# Designing a minibinder against a DUF4123 protein

The target is a DUF4123 domain-containing protein from Rhodobacterales, and the sequence used may represent just one domain of it. Its binding site combines an exposed strand with a neighboring helical surface, offering backbone groups, hydrophobic side chains and some polar and charged residues.

Target sequence: MPHFALIDAARDDAIYNLLIREPGAESLFAGTLDPELARAAPYIVELRPESPFRDALQSYGWPRAWGITCHSTAERAATRRALRRNMQAMLPSGQVGLFRFYDPRVWLPFISASQGAELDPWFDPITDYWAPHPRSGATLRISRNGATARITTEG

Starting binder, 73 residues: MLKISSEIDKDKLKRFARALRKQGKIGLLVIIVFKGINIFVRIYKLSDNRFSAAVIYPDGDDWKREEYELELD

Computed backbone of the complex, before any changes:
Amino acid sequence: MPHFALIDAARDDAIYNLLIREPGAESLFAGTLDPELARAAPYIVELRPESPFRDALQSYGWPRAWGITCHSTAERAATRRALRRNMQAMLPSGQVGLFRFYDPRVWLPFISASQGAELDPWFDPITDYWAPHPRSGATLRISRNGATARITTEG
Amino acid sequence: MLKISSEIDKDKLKRFARALRKQGKIGLLVIIVFKGINIFVRIYKLSDNRFSAAVIYPDGDDWKREEYELELD
Repeated sequence: MPHFALIDAARDDAIYNLLIREPGAESLFAGTLDPELARAAPYIVELRPESPFRDALQSYGWPRAWGITCHSTAERAATRRALRRNMQAMLPSGQVGLFRFYDPRVWLPFISASQGAELDPWFDPITDYWAPHPRSGATLRISRNGATARITTEG
Repeated sequence: MLKISSEIDKDKLKRFARALRKQGKIGLLVIIVFKGINIFVRIYKLSDNRFSAAVIYPDGDDWKREEYELELD
């Protein structure tokens, strides 16, 4: 069952340098990216057991909010397509902006306050998300419980 | 209380609902950044002229969700 990290390369200059060596990494953006954009883009990363990126995330990046993780019933390509459908939001001006759900400081309040059909685009094919709590660093697991998101602390 | 709730009124929510209706979609997420804080406004179409809205904003260590029903002309 595949697990992925959803990573904000803009969070740390070191992230992009790790990602270019990681065979399971792909940007959530479409098409060929300019180098500047590639260093700031969000990425989906397949978390393999002996990945150097996974080690860096676990030991260093997790408390520094490099991103969130998820479990999906689908492979990377289908999971990426589902996530890409959620990347836009409207700004008050009426213009389209980037919804940075891969940032735990955005994700946790957003998903915890979501209910009913609001959860549908986030929980198929993805079954669970994990995020570091922005203040404590505790790992939170987010799953769907009917019409609400269930959030539990994991140790 | 937080000044964030004074930034969102029913007239503004109706403008977002009109934008949703024009797009022909059933839901819309609007993100407002106010003093470095994200406010989430979620609009759902109930019928051609009726919409529901949820305004989600911080309240202390928690998040507050305020719900409204909107009727457009």

The structures and changes in binding described here were all computed, not measured in a laboratory. Each candidate was made from, and compared with, the best design so far, called the parent. All edits were in the binder.

## 1. R65K

R65, on the binder's fourth strand, formed a salt bridge with target E118, hydrogen-bonded to the A113 backbone and lay against Q115. With lysine there, computed binding fell sharply. The candidate had no reliable placement on the target. Lysine kept the charge, but probably could not bridge these partners as arginine's broad guanidinium group had.

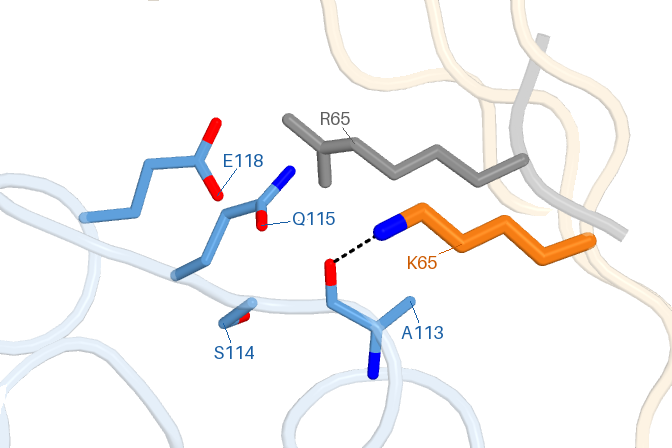
R65K beside target A113, S114, Q115 and E118, with the old side chain gray, the new one orange and target residues blue. Throughout, dashed lines are the polar contacts of just the one model drawn; the text follows the consensus of the predictions, so the two can differ.

## 2. Y44V

Y44, on the second strand, rested against target E118 and hydrogen-bonded to it. The modelled interaction got weaker with valine, and the binder's position became uncertain. Valine, shorter and lacking a hydroxyl, presumably left the glutamate without this partner.

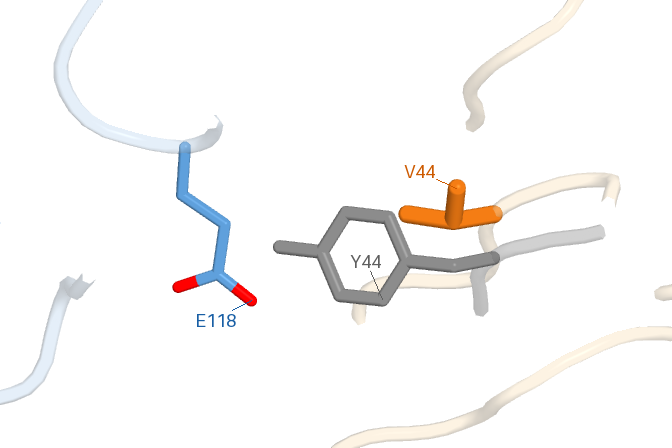
Y44V with target E118.

## 3. L2S

L2, in a loop at the binder's N-terminus, had no consistent contact with the target. Serine left computed binding about the same, and the parent was retained. S2 also stayed clear, which probably explained the tolerance, although binder F16 lost touch with target M90.

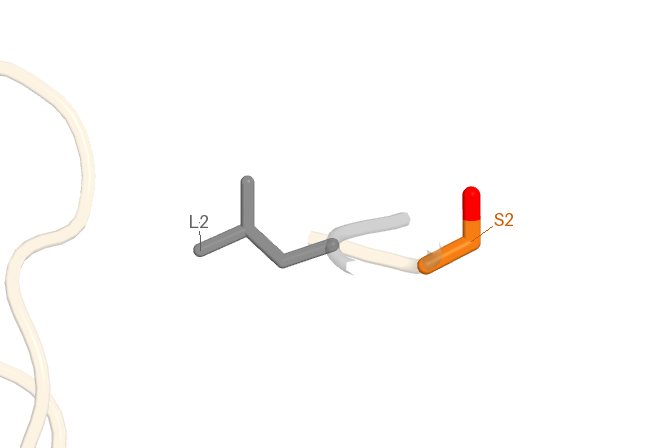
L2S, with no target residue near enough to be drawn.

## 4. D61F

The loop residue D61 formed a salt bridge with target R135. Computed binding went down with phenylalanine, and no dependable arrangement emerged. The edit likely exchanged a useful charge pair for an exposed hydrophobic ring.

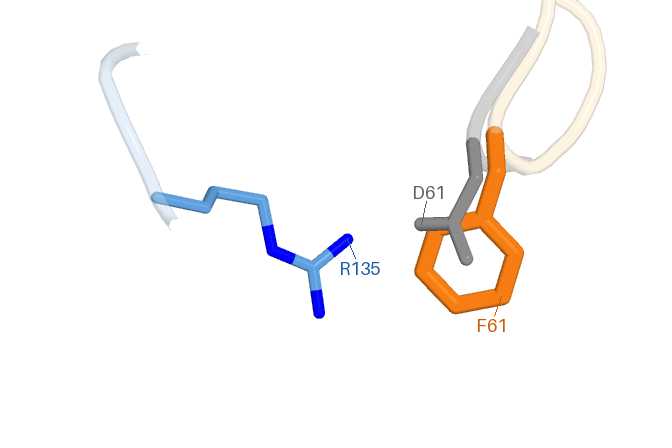
D61F with target R135.

## 5. Q23R

Q23, in the second helix, only grazed target M90. Arginine made little difference to the modelled interaction and was not adopted. It brushed M90 and V96, contacts apparently too light to matter.

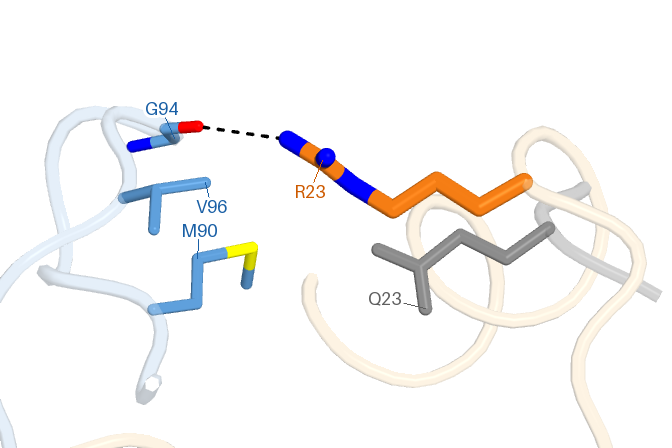
Q23R near target M90, G94 and V96.

## 6. E67D

E67, on the fourth strand, hydrogen-bonded to target Q115. Computed binding held roughly steady with aspartate, so the parent stayed. The shorter D67 only just reached Q115, suggesting that the original hydrogen bond had contributed little.

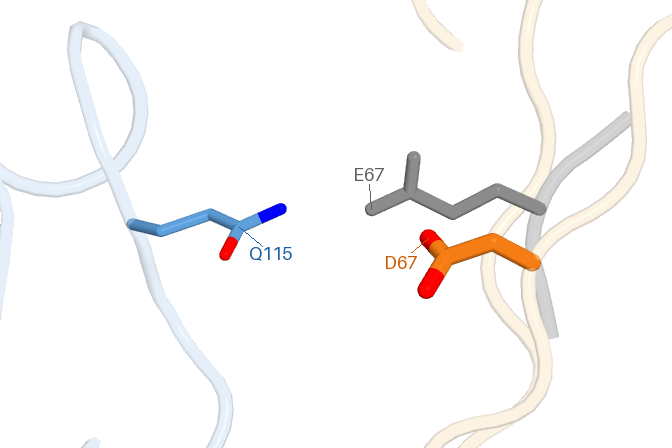
E67D with target Q115.

## 7. L29W

L29, in the loop before the first strand, nestled against target A89, F99 and F110 while its backbone hydrogen-bonded to that of M90. Tryptophan made the modelled interaction much weaker. No trustworthy placement remained, perhaps because the large indole could not fit while the two backbones stayed paired.

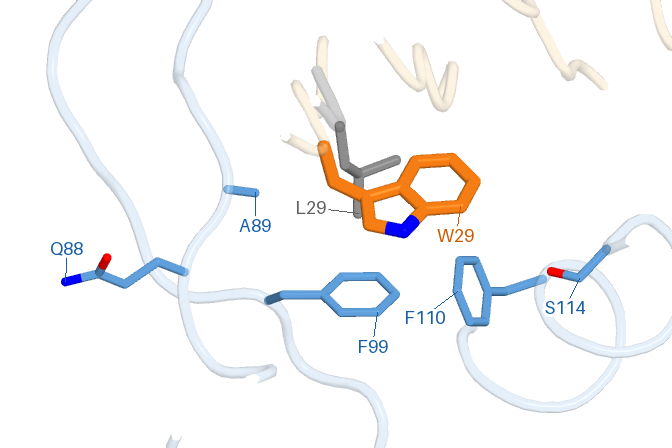
L29W among target Q88, A89, F99, F110 and S114.

## 8. I56R

I56, on the third strand, lay against target A113. Computed binding dropped steeply with arginine, and the complex was poorly defined. A long, charged side chain was probably hard to accommodate against this small nonpolar residue, even with target E118 nearby.

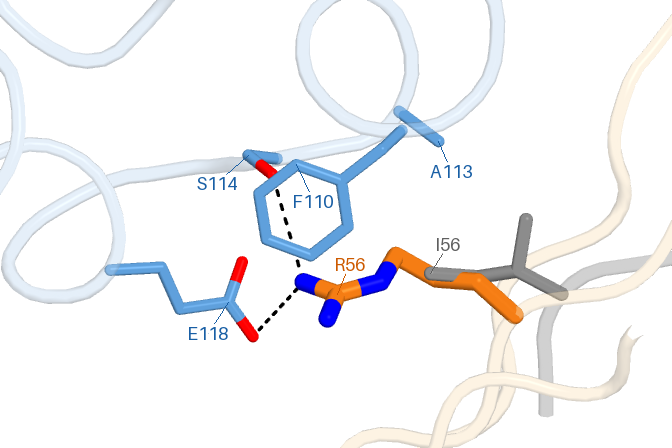
I56R near target F110, A113, S114 and E118.

## 9. V30I

V30, on the first strand, packed against target M90. Isoleucine weakened the modelled interaction and left the binder's position in doubt. Both residues are hydrophobic and β-branched, so the added carbon may simply have crowded a close fit.

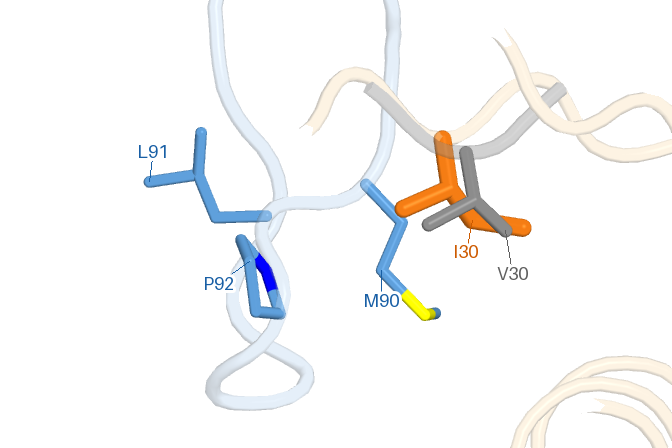
V30I beside target M90, L91 and P92.

## 10. V30Q

The same valine, with its contact to target M90, was next changed to glutamine. Computed binding went down by a wide margin, again without a reliable arrangement. Glutamine added polarity as well as length and lacked β-branching. Together, the two edits suggested that this position needed a compact, nonpolar strand residue.

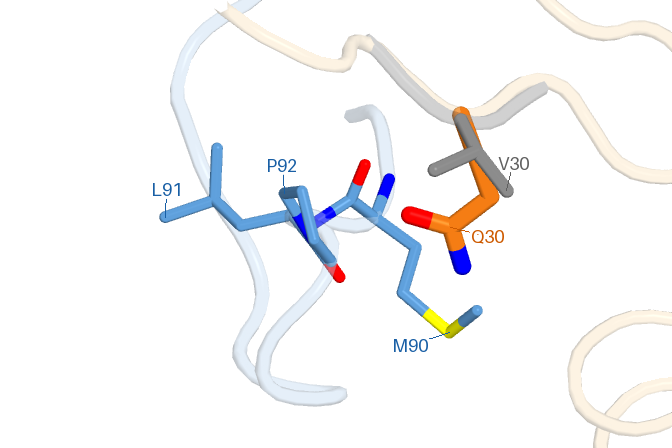
V30Q laid onto the parent's pose, beside target M90, L91 and P92.

## 11. F16M

F16, in the second helix, covered target M90 and P92. With methionine the modelled interaction got weaker, and the binder could not be placed with confidence. A flexible chain may have been a poor substitute for a flat ring, which packs well against proline and could also have supported the binder's core.

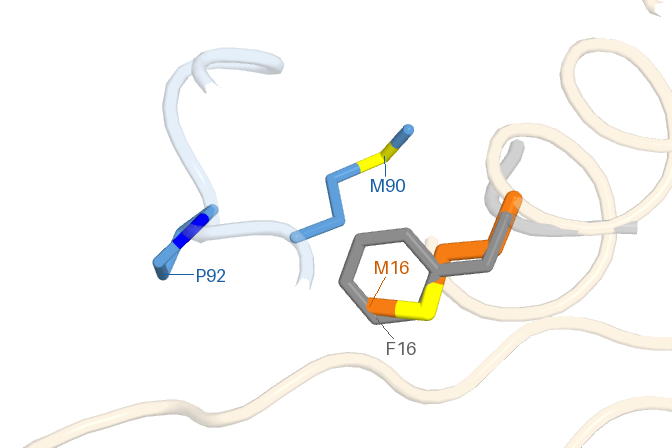
F16M with target M90 and P92.

## 12. L29P

This edit replaced the loop leucine that touched target A89, F99 and F110 and made a backbone hydrogen bond with M90. Computed binding rose greatly, and the candidate became the parent.

P29 kept the backbone bond, which proline can accept through its carbonyl, but packed only on F110. Elsewhere, binder L20 met target M90 while F16 left it, Q23 hydrogen-bonded to the target's G94 backbone, and K25 hydrogen-bonded to Q88. Proline's compact, rigid ring probably held the loop in a shape that seated the neighboring residues better.

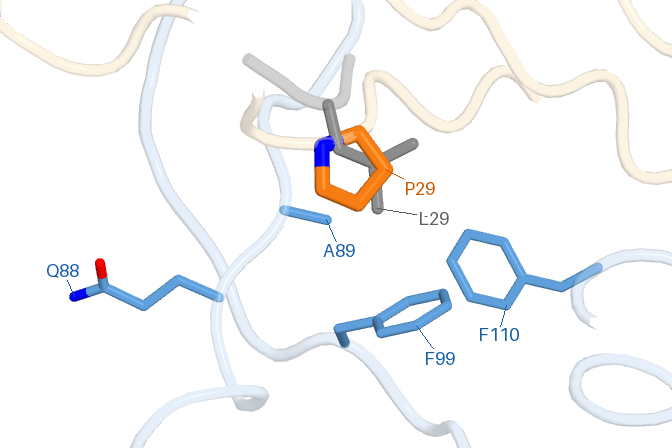
L29P among target Q88, A89, F99 and F110.

## 13. I4L

I4, in the first helix, made no lasting target contact. Leucine left the modelled interaction essentially unchanged and was not kept. L4 likewise stayed off the target, as might be expected of a conservative edit away from the interface.

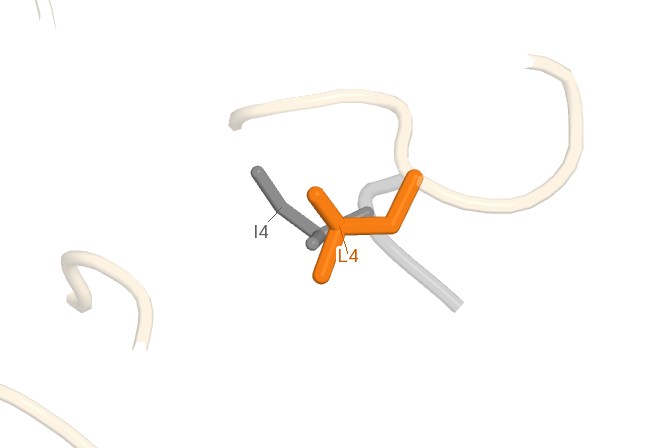
I4L, with no target residue close enough to show.

## 14. N38W

N38, on the second strand, lightly touched target R105 and V106. Tryptophan made the modelled interaction much stronger, and L29P+N38W became the parent.

W38 packed against target V106 and P109, its indole apparently covering a hydrophobic patch that asparagine had left largely unused. Binder F40 exchanged contact with V106 for A113, and W63 gained packing and a hydrogen bond with S112. These gains seemed to outweigh the lost contacts of binder R42 with F110 and binder I56 with A113.

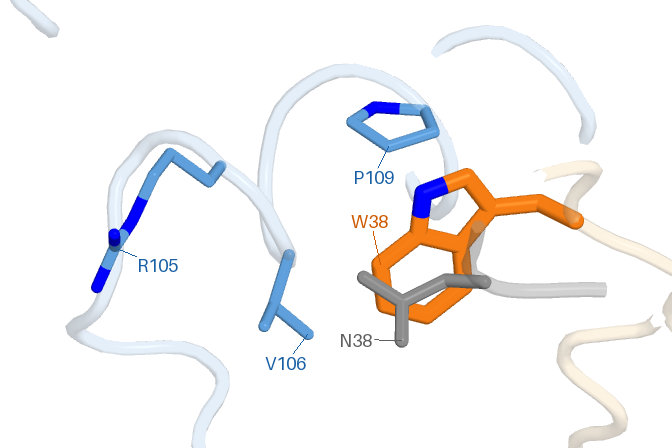
N38W beside target R105, V106 and P109.

## 15. P29L

P29 touched target F110 and hydrogen-bonded to the M90 backbone. This edit restored leucine while leaving W38 in place. Computed binding declined steeply, and the binder's placement was no longer dependable. The tryptophan thus did not make proline dispensable, consistent with a continuing need for a rigid loop.

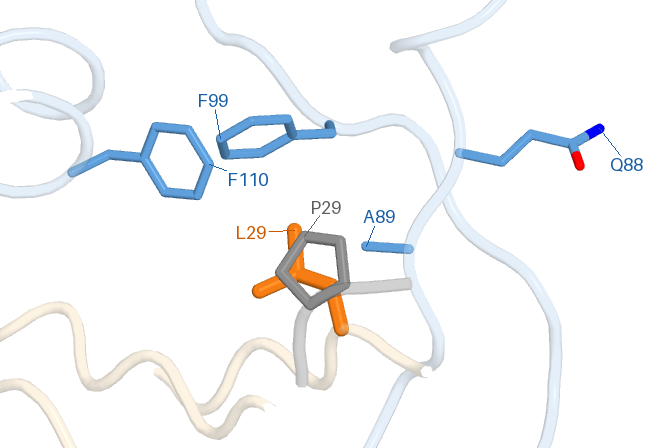
P29L among target Q88, A89, F99 and F110.

## 16. R42N

R42, on the second strand, lay against target E118 and formed a salt bridge with it. The modelled interaction was far weaker with asparagine.

N42 still touched E118 and hydrogen-bonded to it, but a neutral amide probably could not replace the charge pair. Binder Y44 also lost its hydrogen bond to E118, W38 left P109, and F40 left A113. New contacts of binder F16, K25 and P29 with target M90, V96 and A89, respectively, did not compensate.

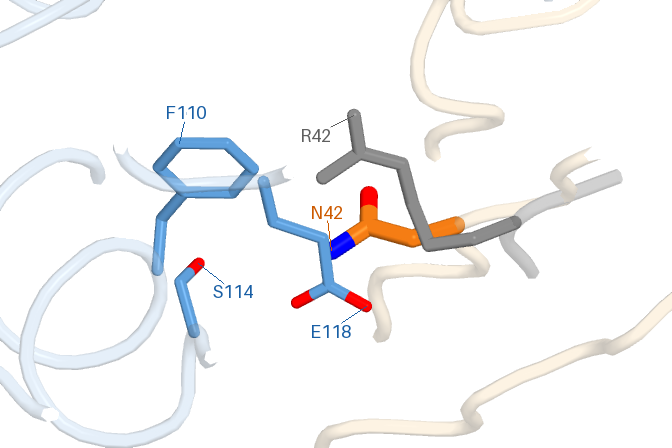
R42N near target F110, S114 and E118.

## 17. G27V

G27 sat in the loop leading to P29 and had no persistent target contact. Valine caused a large fall in computed binding.

V27 did not engage the target either. However, binder L20 lost M90, Q23 lost its bond to G94, and L28 left A89 as P29 moved against it. Glycine can adopt backbone angles that valine resists, so the edit likely distorted the loop that positioned these residues.

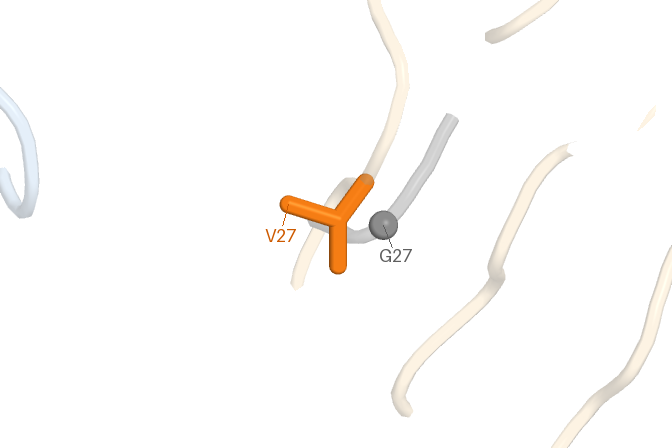
G27V, with no target residue within drawing range.

## 18. Q23R

In this parent, the helix residue Q23 hydrogen-bonded to the backbone of target G94. Arginine weakened the modelled interaction greatly, although the same edit had been neutral in the starting design.

R23 kept the bond to G94. Yet binder W38 lost P109, F40 shifted from A113 to V106, and W63 lost its hydrogen bond to S112, while F16 and P29 gained contact with M90 and A89. The local contacts did not explain the loss. Possibly, once this position was engaged, the longer side chain could fit only by shifting the whole binder.

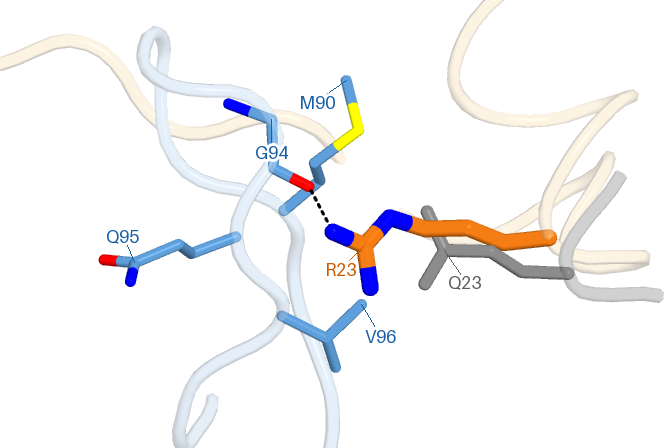
Q23R near target M90, G94, Q95 and V96.

## The best design

The best design was L29P+N38W. Its predicted binding was far stronger than that of the starting binder, and its interface was modelled with confidence.

Final sequence: MLKISSEIDKDKLKRFARALRKQGKIGLPVIIVFKGIWIFVRIYKLSDNRFSAAVIYPDGDDWKREEYELELD

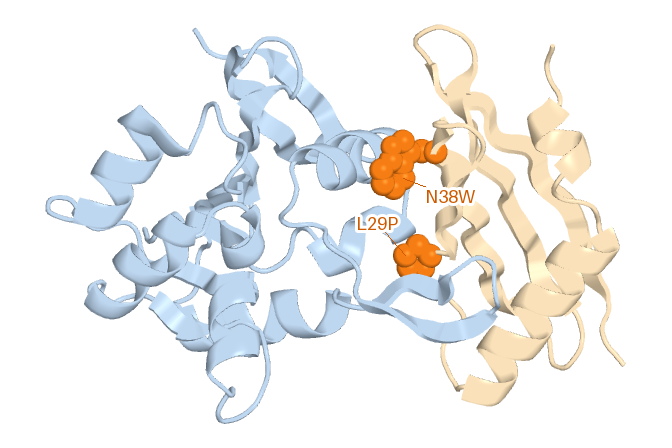
The final complex, with the target pale blue, the binder pale orange and the side chains that differ from the start as orange spheres.

## What this target wants from a binder

Along the target's strand, the predictions favored backbone pairing with M90 through binder positions 29 and 31, surrounded by hydrophobic side chains at 16, 19, 20, 28, 30 and 32. Phenylalanine was preferred to methionine at 16, and valine to larger residues at 30. The loop did best with glycine at 27 and proline at 29, while binder Q23 and K25 supplied hydrogen bonds to target G94 and Q88.

On the helical surface, the predictions favored a large aromatic residue at binder position 38, joining F40 and W63 across target V106, P109, F110 and A113. Target E118 was best served by arginines at 42 and 65 and tyrosine at 44. An acidic residue at 61 was also preferred in the starting design, although its salt bridge was not among the final contacts.

The predictions argued against shortening the partners of E118, adding bulk at 27, 29 or 30, and placing arginine at 56 or, in the improved interface, at 23. The edits tried at 2, 4 and 67 made little difference. Neither chemical similarity, lack of direct contact nor tolerance in an earlier parent guaranteed that an edit would preserve computed binding.